# Shaping a nanobody against an AlpA family protein

A tyrosine sits at the end of the target's last helix, offering a binder both an aromatic ring to lean on and a backbone to hydrogen-bond with. The target is an AlpA family phage regulatory protein from Moraxella, and the binder is a nanobody. All structures and binding effects here are computational predictions, with nothing measured experimentally.

Target sequence: MTQDKPTTLPKDGMSRISQILPFLPIGKSTVWAWVKDGKFPAPIKLSPTVTVWRNSDIHDWLNAYGVQ

Starting nanobody: EVQLVESGGGLVQPGGSLRLSCAASGFTFRNYAMSWVRQAPGKGLEWVAVILAPGGLTDYVDSVKGRFTISRDNAKKSLYLQMNSLRAEDTAVYYCARVSLGIGGPPVSFGVRGQGTLVTVSS

Predicted starting complex, target first:
Amino acid sequence: MTQDKPTTLPKDGMSRISQILPFLPIGKSTVWAWVKDGKFPAPIKLSPTVTVWRNSDIHDWLNAYGVQ
Amino acid sequence: EVQLVESGGGLVQPGGSLRLSCAASGFTFRNYAMSWVRQAPGKGLEWVAVILAPGGLTDYVDSVKGRFTISRDNAKKSLYLQMNSLRAEDTAVYYCARVSLGIGGPPVSFGVRGQGTLVTVSS
């Protein structure tokens, strides 16, 4: 249960905020502020309660901003 | 080999200011996100601030927002932390760190860092 997360972010598929945060050098509130400002990849709203990001967009963002 | 060398620490009164510097070598500095982390006496490492490559995008731990400013000079391969309105709880050894993804460990890692520079805030 506490050890069920992978040690890497998958290269494909989609992930929720809780799944991507460990891979980001910024805080959760900054993620949302930067989505609004166009400084972080826009998420996809699959339903009123399910918001995800494409994993490829997160990897591209990390690479573009020097997190390797 | 990768080297990070911090400087600029010292003794300062509450409310005072210090500017920390970090000289980087052995890697293409402008391509890496950089961070300051600190360790207070008897405590673990605390992330303080990050600046993304090549610059312009920054984030801070809440306790230092509005008081500290991270910056970088890619031509000089240098990272800076301007610390204003210092408080006793800011007392720590400050480390310059290259932000990387950890292999086999935490996804974001601060393991590539210098020897640190001591900041003491005391009246």

Numbering runs sequentially along each chain rather than following an antibody scheme, and that tyrosine is the target's Y65. Substitutions are always in the binder. Each trial is compared with the baseline, the best design so far.

## CDR2 and the aromatic patch

What happens when two CDR2 leucines acquire rings, in L52H+L57F?

Result: The pair is computed to be strongly unfavorable. In the baseline, both leucines lie against target W34 and Y65, with L52 also reaching target W61 and L57 target K39. The variant has no reliable pose, perhaps because flat rings fit this patch poorly.

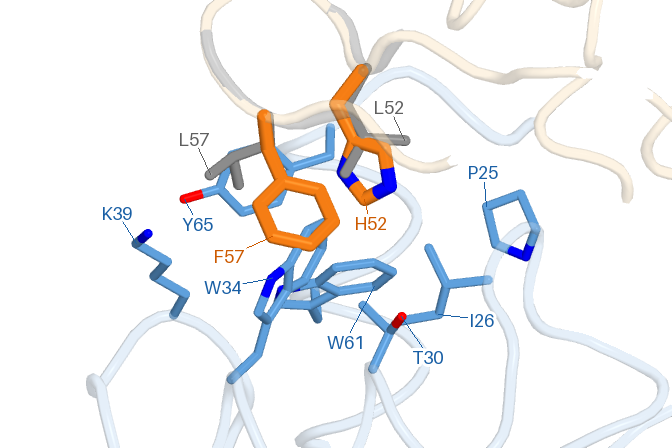
L52H+L57F overlaid on the earlier pose near target W34, W61 and Y65, with old side chains gray, new ones orange and target residues blue. These views use one predicted model apiece and draw its polar contacts as dashes; only those that persist from model to model count as bonds in the text.

How does L57Y+D59W fare in the same region?

Result: It is computed to be very unfavorable, with no clear binding position. Binder D59 touches target I26 and T30 and hydrogen-bonds to T30 and the G27 backbone. Tryptophan's side chain cannot accept such bonds, a plausible cost, though L57Y may contribute.

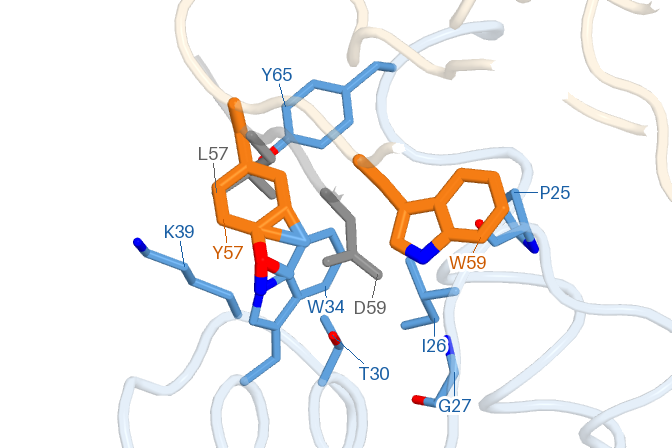
L57Y+D59W with target G27, T30, W34 and Y65.

## The target's tail and neighboring surfaces

What does N31G+V99E do to CDR1 and CDR3?

Result: The effect is computed to be sharply unfavorable. The backbone of binder N31 bonds to target Q68, while binder V99 rests on target V67. The variant cannot be placed confidently; glycine may loosen its loop, and glutamate may bring charge into a nonpolar contact.

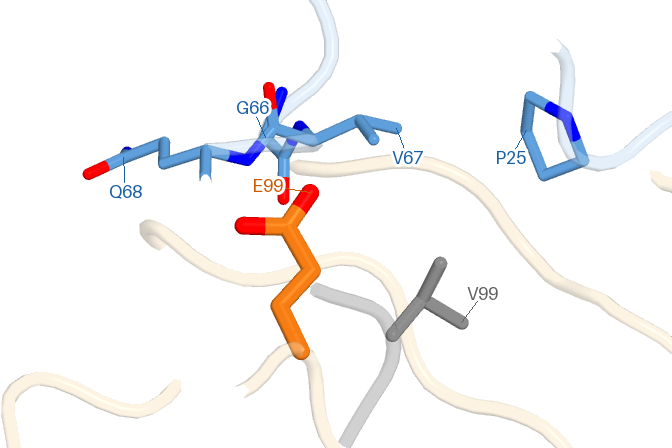
V99E overlaid on the earlier pose near target P25 and V67.

What comes of an aromatic residue in each of CDR2 and CDR3, A53W+P107F?

Result: This is computed to be unfavorable. Binder W53 retains alanine's backbone bond with target Y65 and adds packing there. However, binder F107 meets only target P22, where proline also met F23, a loss that may outweigh the addition.

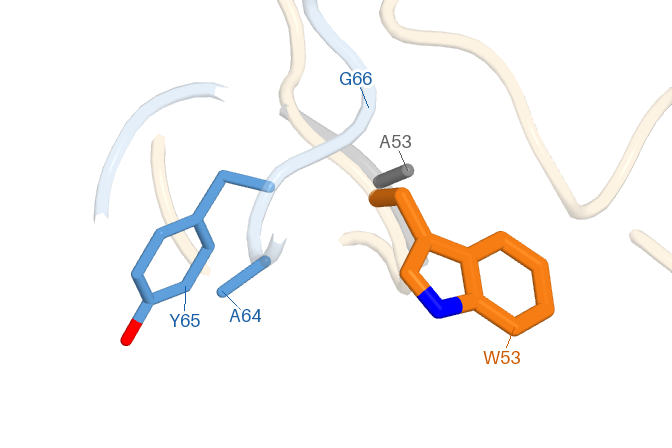
A53W beside target A64, Y65 and G66.

Suppose those loops each receive an amide instead, through L52N+V108Q?

Result: These substitutions are computed to be highly unfavorable, leaving the pose uncertain. Binder L52 normally covers the target's aromatic patch, and binder V108 covers target F23 and L24. Amides probably shed water there without finding replacement hydrogen bonds.

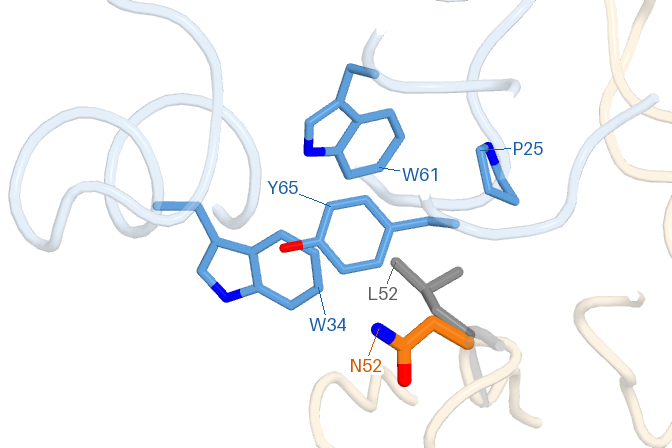
L52N overlaid on the earlier pose near target W34, W61 and Y65.

And what about larger rings, with L57Y+V108W?

Result: Again the change is computed to be strongly unfavorable. No dependable pose remains to show contacts with target W34, K39 and Y65, formerly met by leucine, or F23 and L24, formerly met by valine. Crowding at either site is possible.

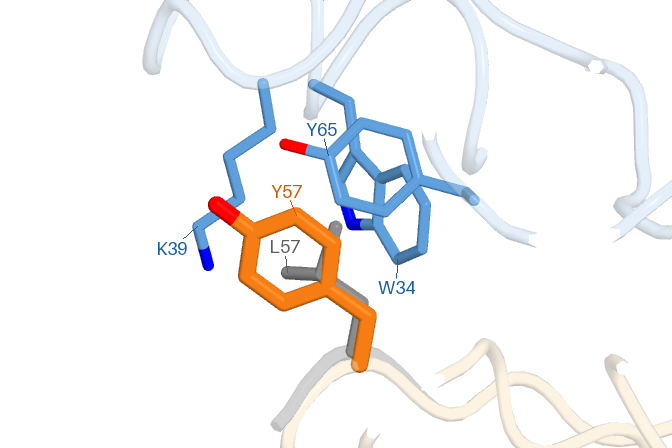
L57Y with target W34, K39 and Y65.

How does CDR2 respond to two flexible methionines, L52M+D59M?

Result: Together they are computed to be very unfavorable, and the binding geometry is unresolved. Methionine preserves the greasy character of binder L52, but cannot reproduce the bonds from binder D59 to target G27 and T30. Altered shape or lost polarity could be responsible.

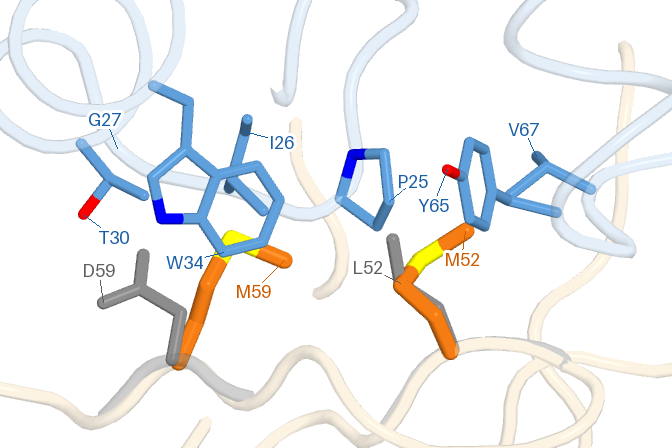
L52M+D59M overlaid on the earlier pose near target G27, T30, W34 and Y65.

## Around CDR3 and the last helix

What follows from N31T+V99W, in CDR1 and CDR3?

Result: The combination is computed to be unfavorable. Binder T31 keeps the backbone bond to target Q68. Binder W99 adds target L24 and P25 to valine's V67 contact, and binder L52 now reaches P25 too. These extra contacts do not explain the decline.

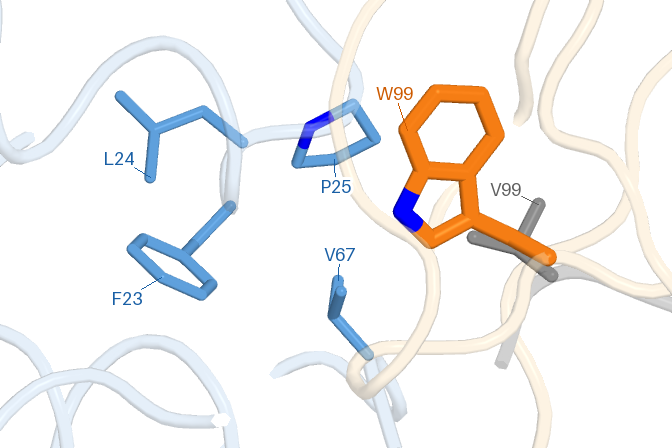
V99W among target F23, L24, P25 and V67.

What if CDR3 takes L101R+V108I?

Result: This pair is computed to be favorable and becomes the baseline. Binder L101 simply lay against target V67 and Q68. R101 keeps those contacts, reaches target L62, and hydrogen-bonds to target H59, N63 and the V67 backbone, while its own backbone pairs with that of Q68. Binder I108 covers target F23 and L24 as valine did. Arginine's long stem and polar tip appear to suit the helix end, although neither substitution is tested alone.

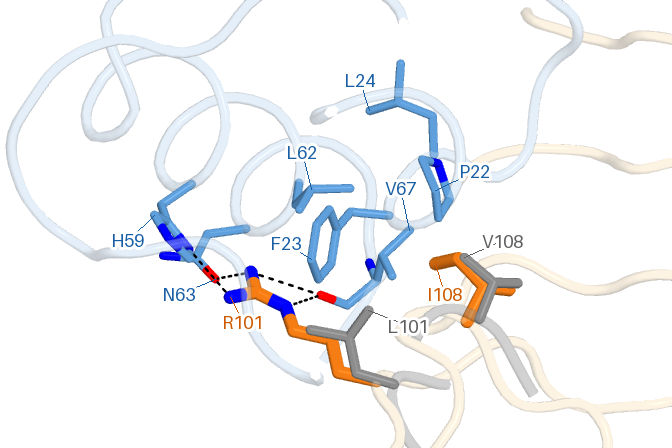
L101R+V108I with target F23, L24, H59, L62 and N63.

On this baseline, what is the effect of L57F+G105I, in CDR2 and CDR3?

Result: It is computed to be severely unfavorable, with no trustworthy pose. Binder G105 only grazes target T7, so isoleucine may disturb the loop's shape. Alternatively, phenylalanine may fit target W34 and Y65 less well than leucine.

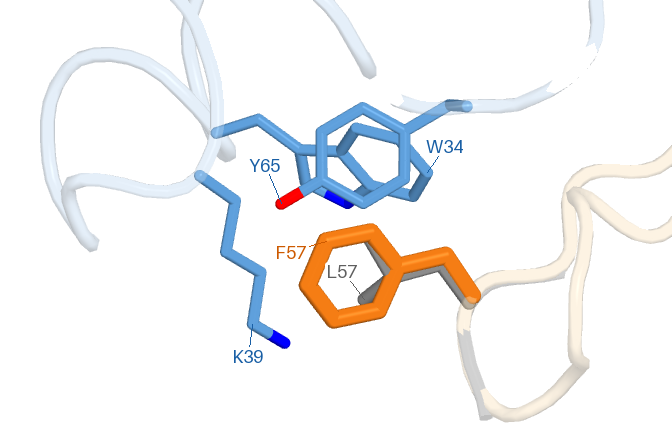
L57F near target W34, K39 and Y65.

What happens when the charges in CDR3 are rearranged by S100K+R101E?

Result: The rearrangement is computed to be strongly unfavorable. Binder S100 hardly meets the target's tail, whereas R101 bonds to target H59 and N63. The new pose is uncertain, but glutamate, shorter and oppositely charged, probably cannot sustain that network.

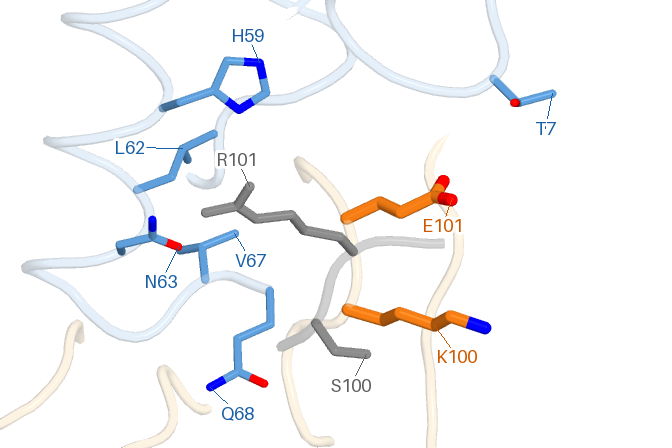
S100K+R101E with target H59, N63, V67 and Q68.

How do prolines in CDR2 and CDR3 fare, with A53P+G104P?

Result: They are computed to be highly unfavorable, and no convincing complex emerges. Binder A53 shares a backbone bond with target Y65, and binder G104 brushes target T7. Proline lacks an amide hydrogen and restricts the backbone, which could disrupt either loop.

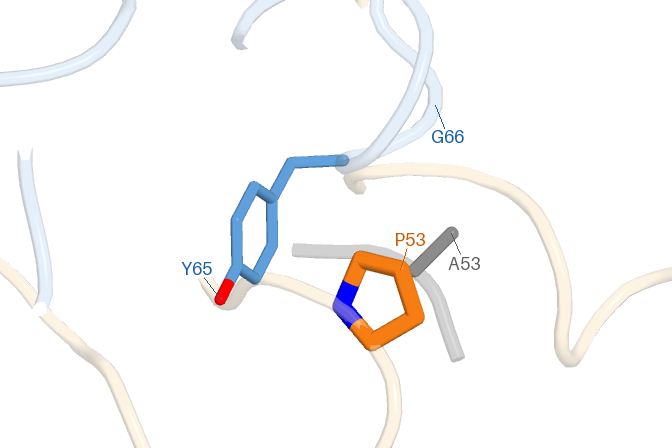
A53P beside target Y65 and G66.

What about N31M+L57V, lengthening a CDR1 side chain and shortening one in CDR2?

Result: This too is computed to be very unfavorable, without a settled pose. Valine may fall short of target W34, K39 and Y65, which leucine reaches. Binder N31 bonds to target Q68 through its backbone, so methionine's role is unclear.

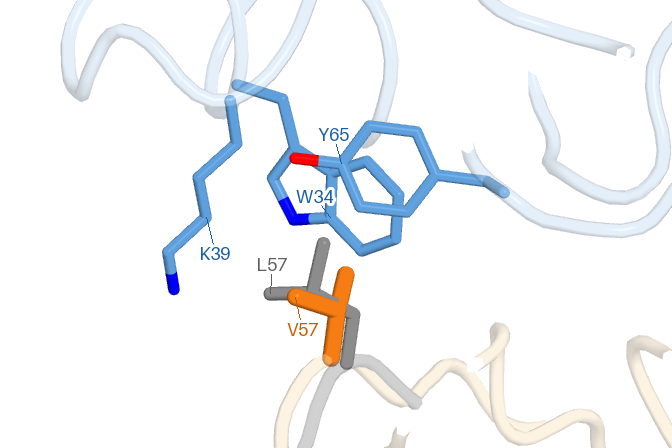
L57V near target W34, K39 and Y65.

## The rim of the interface

What does replacing two CDR3 prolines, P106Y+P107G, do?

Result: The exchange is computed to be favorable, and both substitutions join the baseline. Binder P106 had no consistent partner, but Y106 lies against target P6, T7 and F23. Binder G107 only skims target P22 and F23, where proline packed. Added flexibility may let the tyrosine reach the target's N-terminal loop.

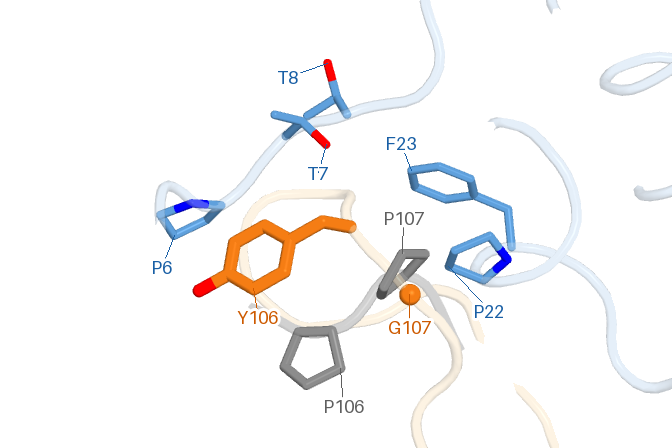
P106Y+P107G near target P6, T7, P22 and F23, with the old binder overlaid on the new pose.

And what of neighboring charges in CDR2, P54K+G55D?

Result: Computed to be favorable, this pair is also carried forward. Neither original residue touched the target steadily. Now both rest against target Y65, and binder D55 hydrogen-bonds to it. A tyrosine offers both a ring and a hydroxyl, which may explain why polar partners suit it.

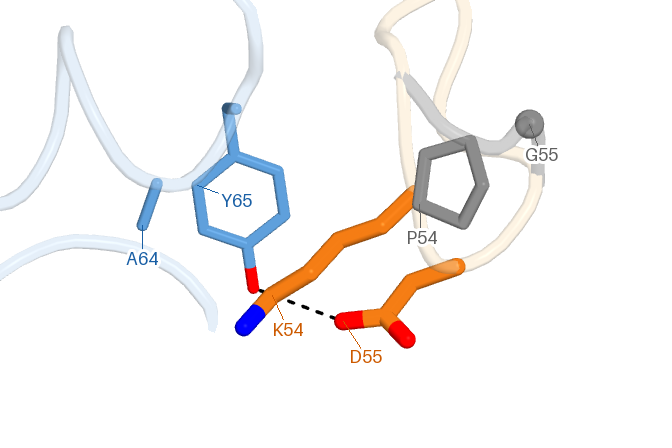
P54K+G55D beside target A64 and Y65.

How does N31T+Y106Q, in CDR1 and CDR3, compare?

Result: It is computed to be roughly neutral, so the baseline stays. Binder T31 preserves the backbone bond to target Q68. Binder Y106, by now packed only against target T7, gives way to a glutamine that scarcely touches it, suggesting that the ring is dispensable here.

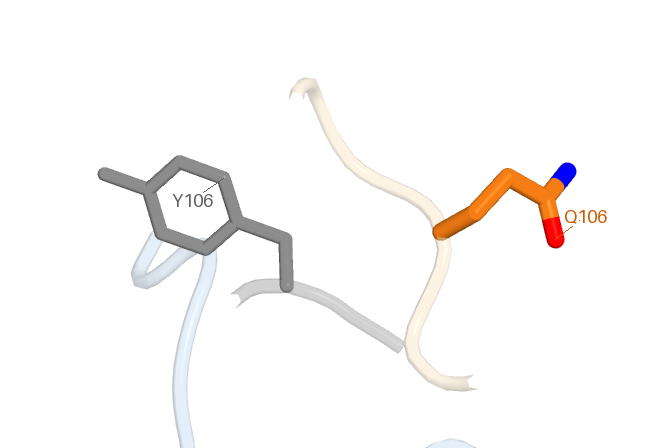
Y106Q with the old binder overlaid on the new pose and no target residue near enough to draw.

## Along the target's backbone

What follows from larger hydrophobic residues in CDR1 and CDR2, A33W+D59I?

Result: The outcome is computed to be sharply unfavorable, and the binder's placement is doubtful. The backbone of binder A33 bonds to that of target G66, perhaps leaving little room for tryptophan. Isoleucine also lacks aspartate's means of bonding to target G27 and T30.

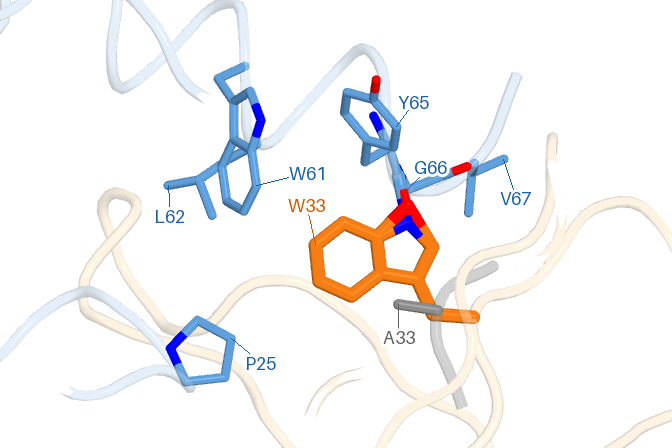
A33W among target P25, W61, Y65 and G66.

How does A33Q+R101M fare in CDR1 and CDR3?

Result: These substitutions are computed to be strongly unfavorable, with no reliable pose. Glutamine may crowd alanine's close approach to target G66, while methionine cannot replace arginine's hydrogen bonds to target H59 and N63.

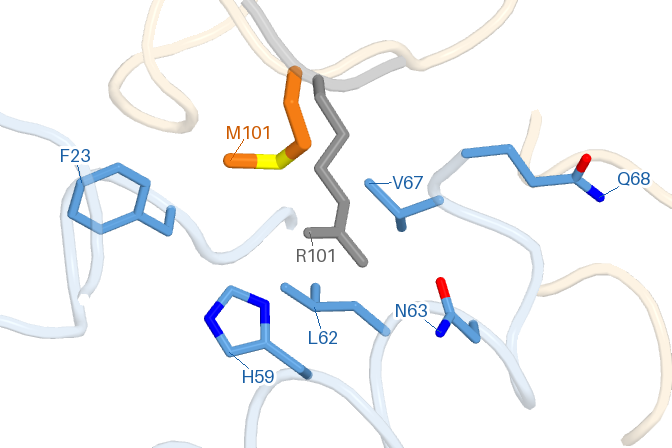
R101M overlaid on the earlier pose near target H59, L62, N63 and Q68.

## The whole interface

The best design carries L101R+V108I, P106Y+P107G and P54K+G55D, and is computed to be far more favorable than the start, with a confidently predicted interface.

Final nanobody: EVQLVESGGGLVQPGGSLRLSCAASGFTFRNYAMSWVRQAPGKGLEWVAVILAKDGLTDYVDSVKGRFTISRDNAKKSLYLQMNSLRAEDTAVYYCARVSRGIGGYGISFGVRGQGTLVTVSS

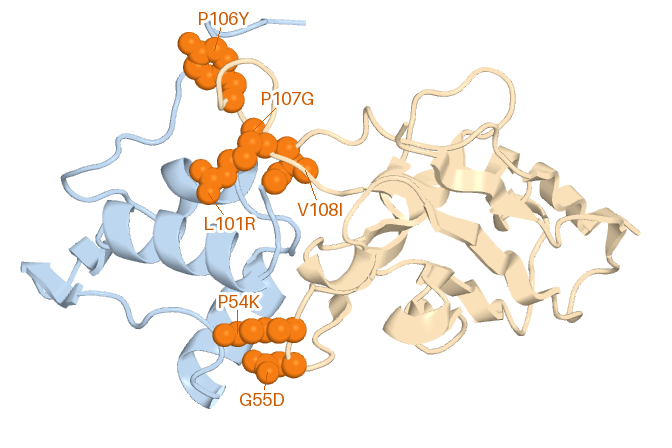
The final complex, with the target pale blue, the binder pale orange and side chains that differ from the start as orange spheres.

So what does this target want? Substitutions come in pairs here, so preferences at single positions are inferences. The predictions favor medium-sized aliphatic side chains on the target's nonpolar surfaces: binder L52 and L57 around target W34 and Y65, binder V99 on target V67, and isoleucine or valine at binder position 108 on target F23 and L24.

Around these, they favor specific polar partners: binder D59 for target G27 and T30, binder R101 for target H59 and N63, and binder K54 and D55 beside target Y65. Binder positions 31, 33 and 53 hold the target's C-terminal stretch through backbone bonds, with alanine preferred at the latter two, while position 106 appears more tolerant.

The predictions argue against reshaping the two CDR2 leucines, removing the hydrogen-bonding groups of binder D59 or R101, and adding bulk where the two backbones meet.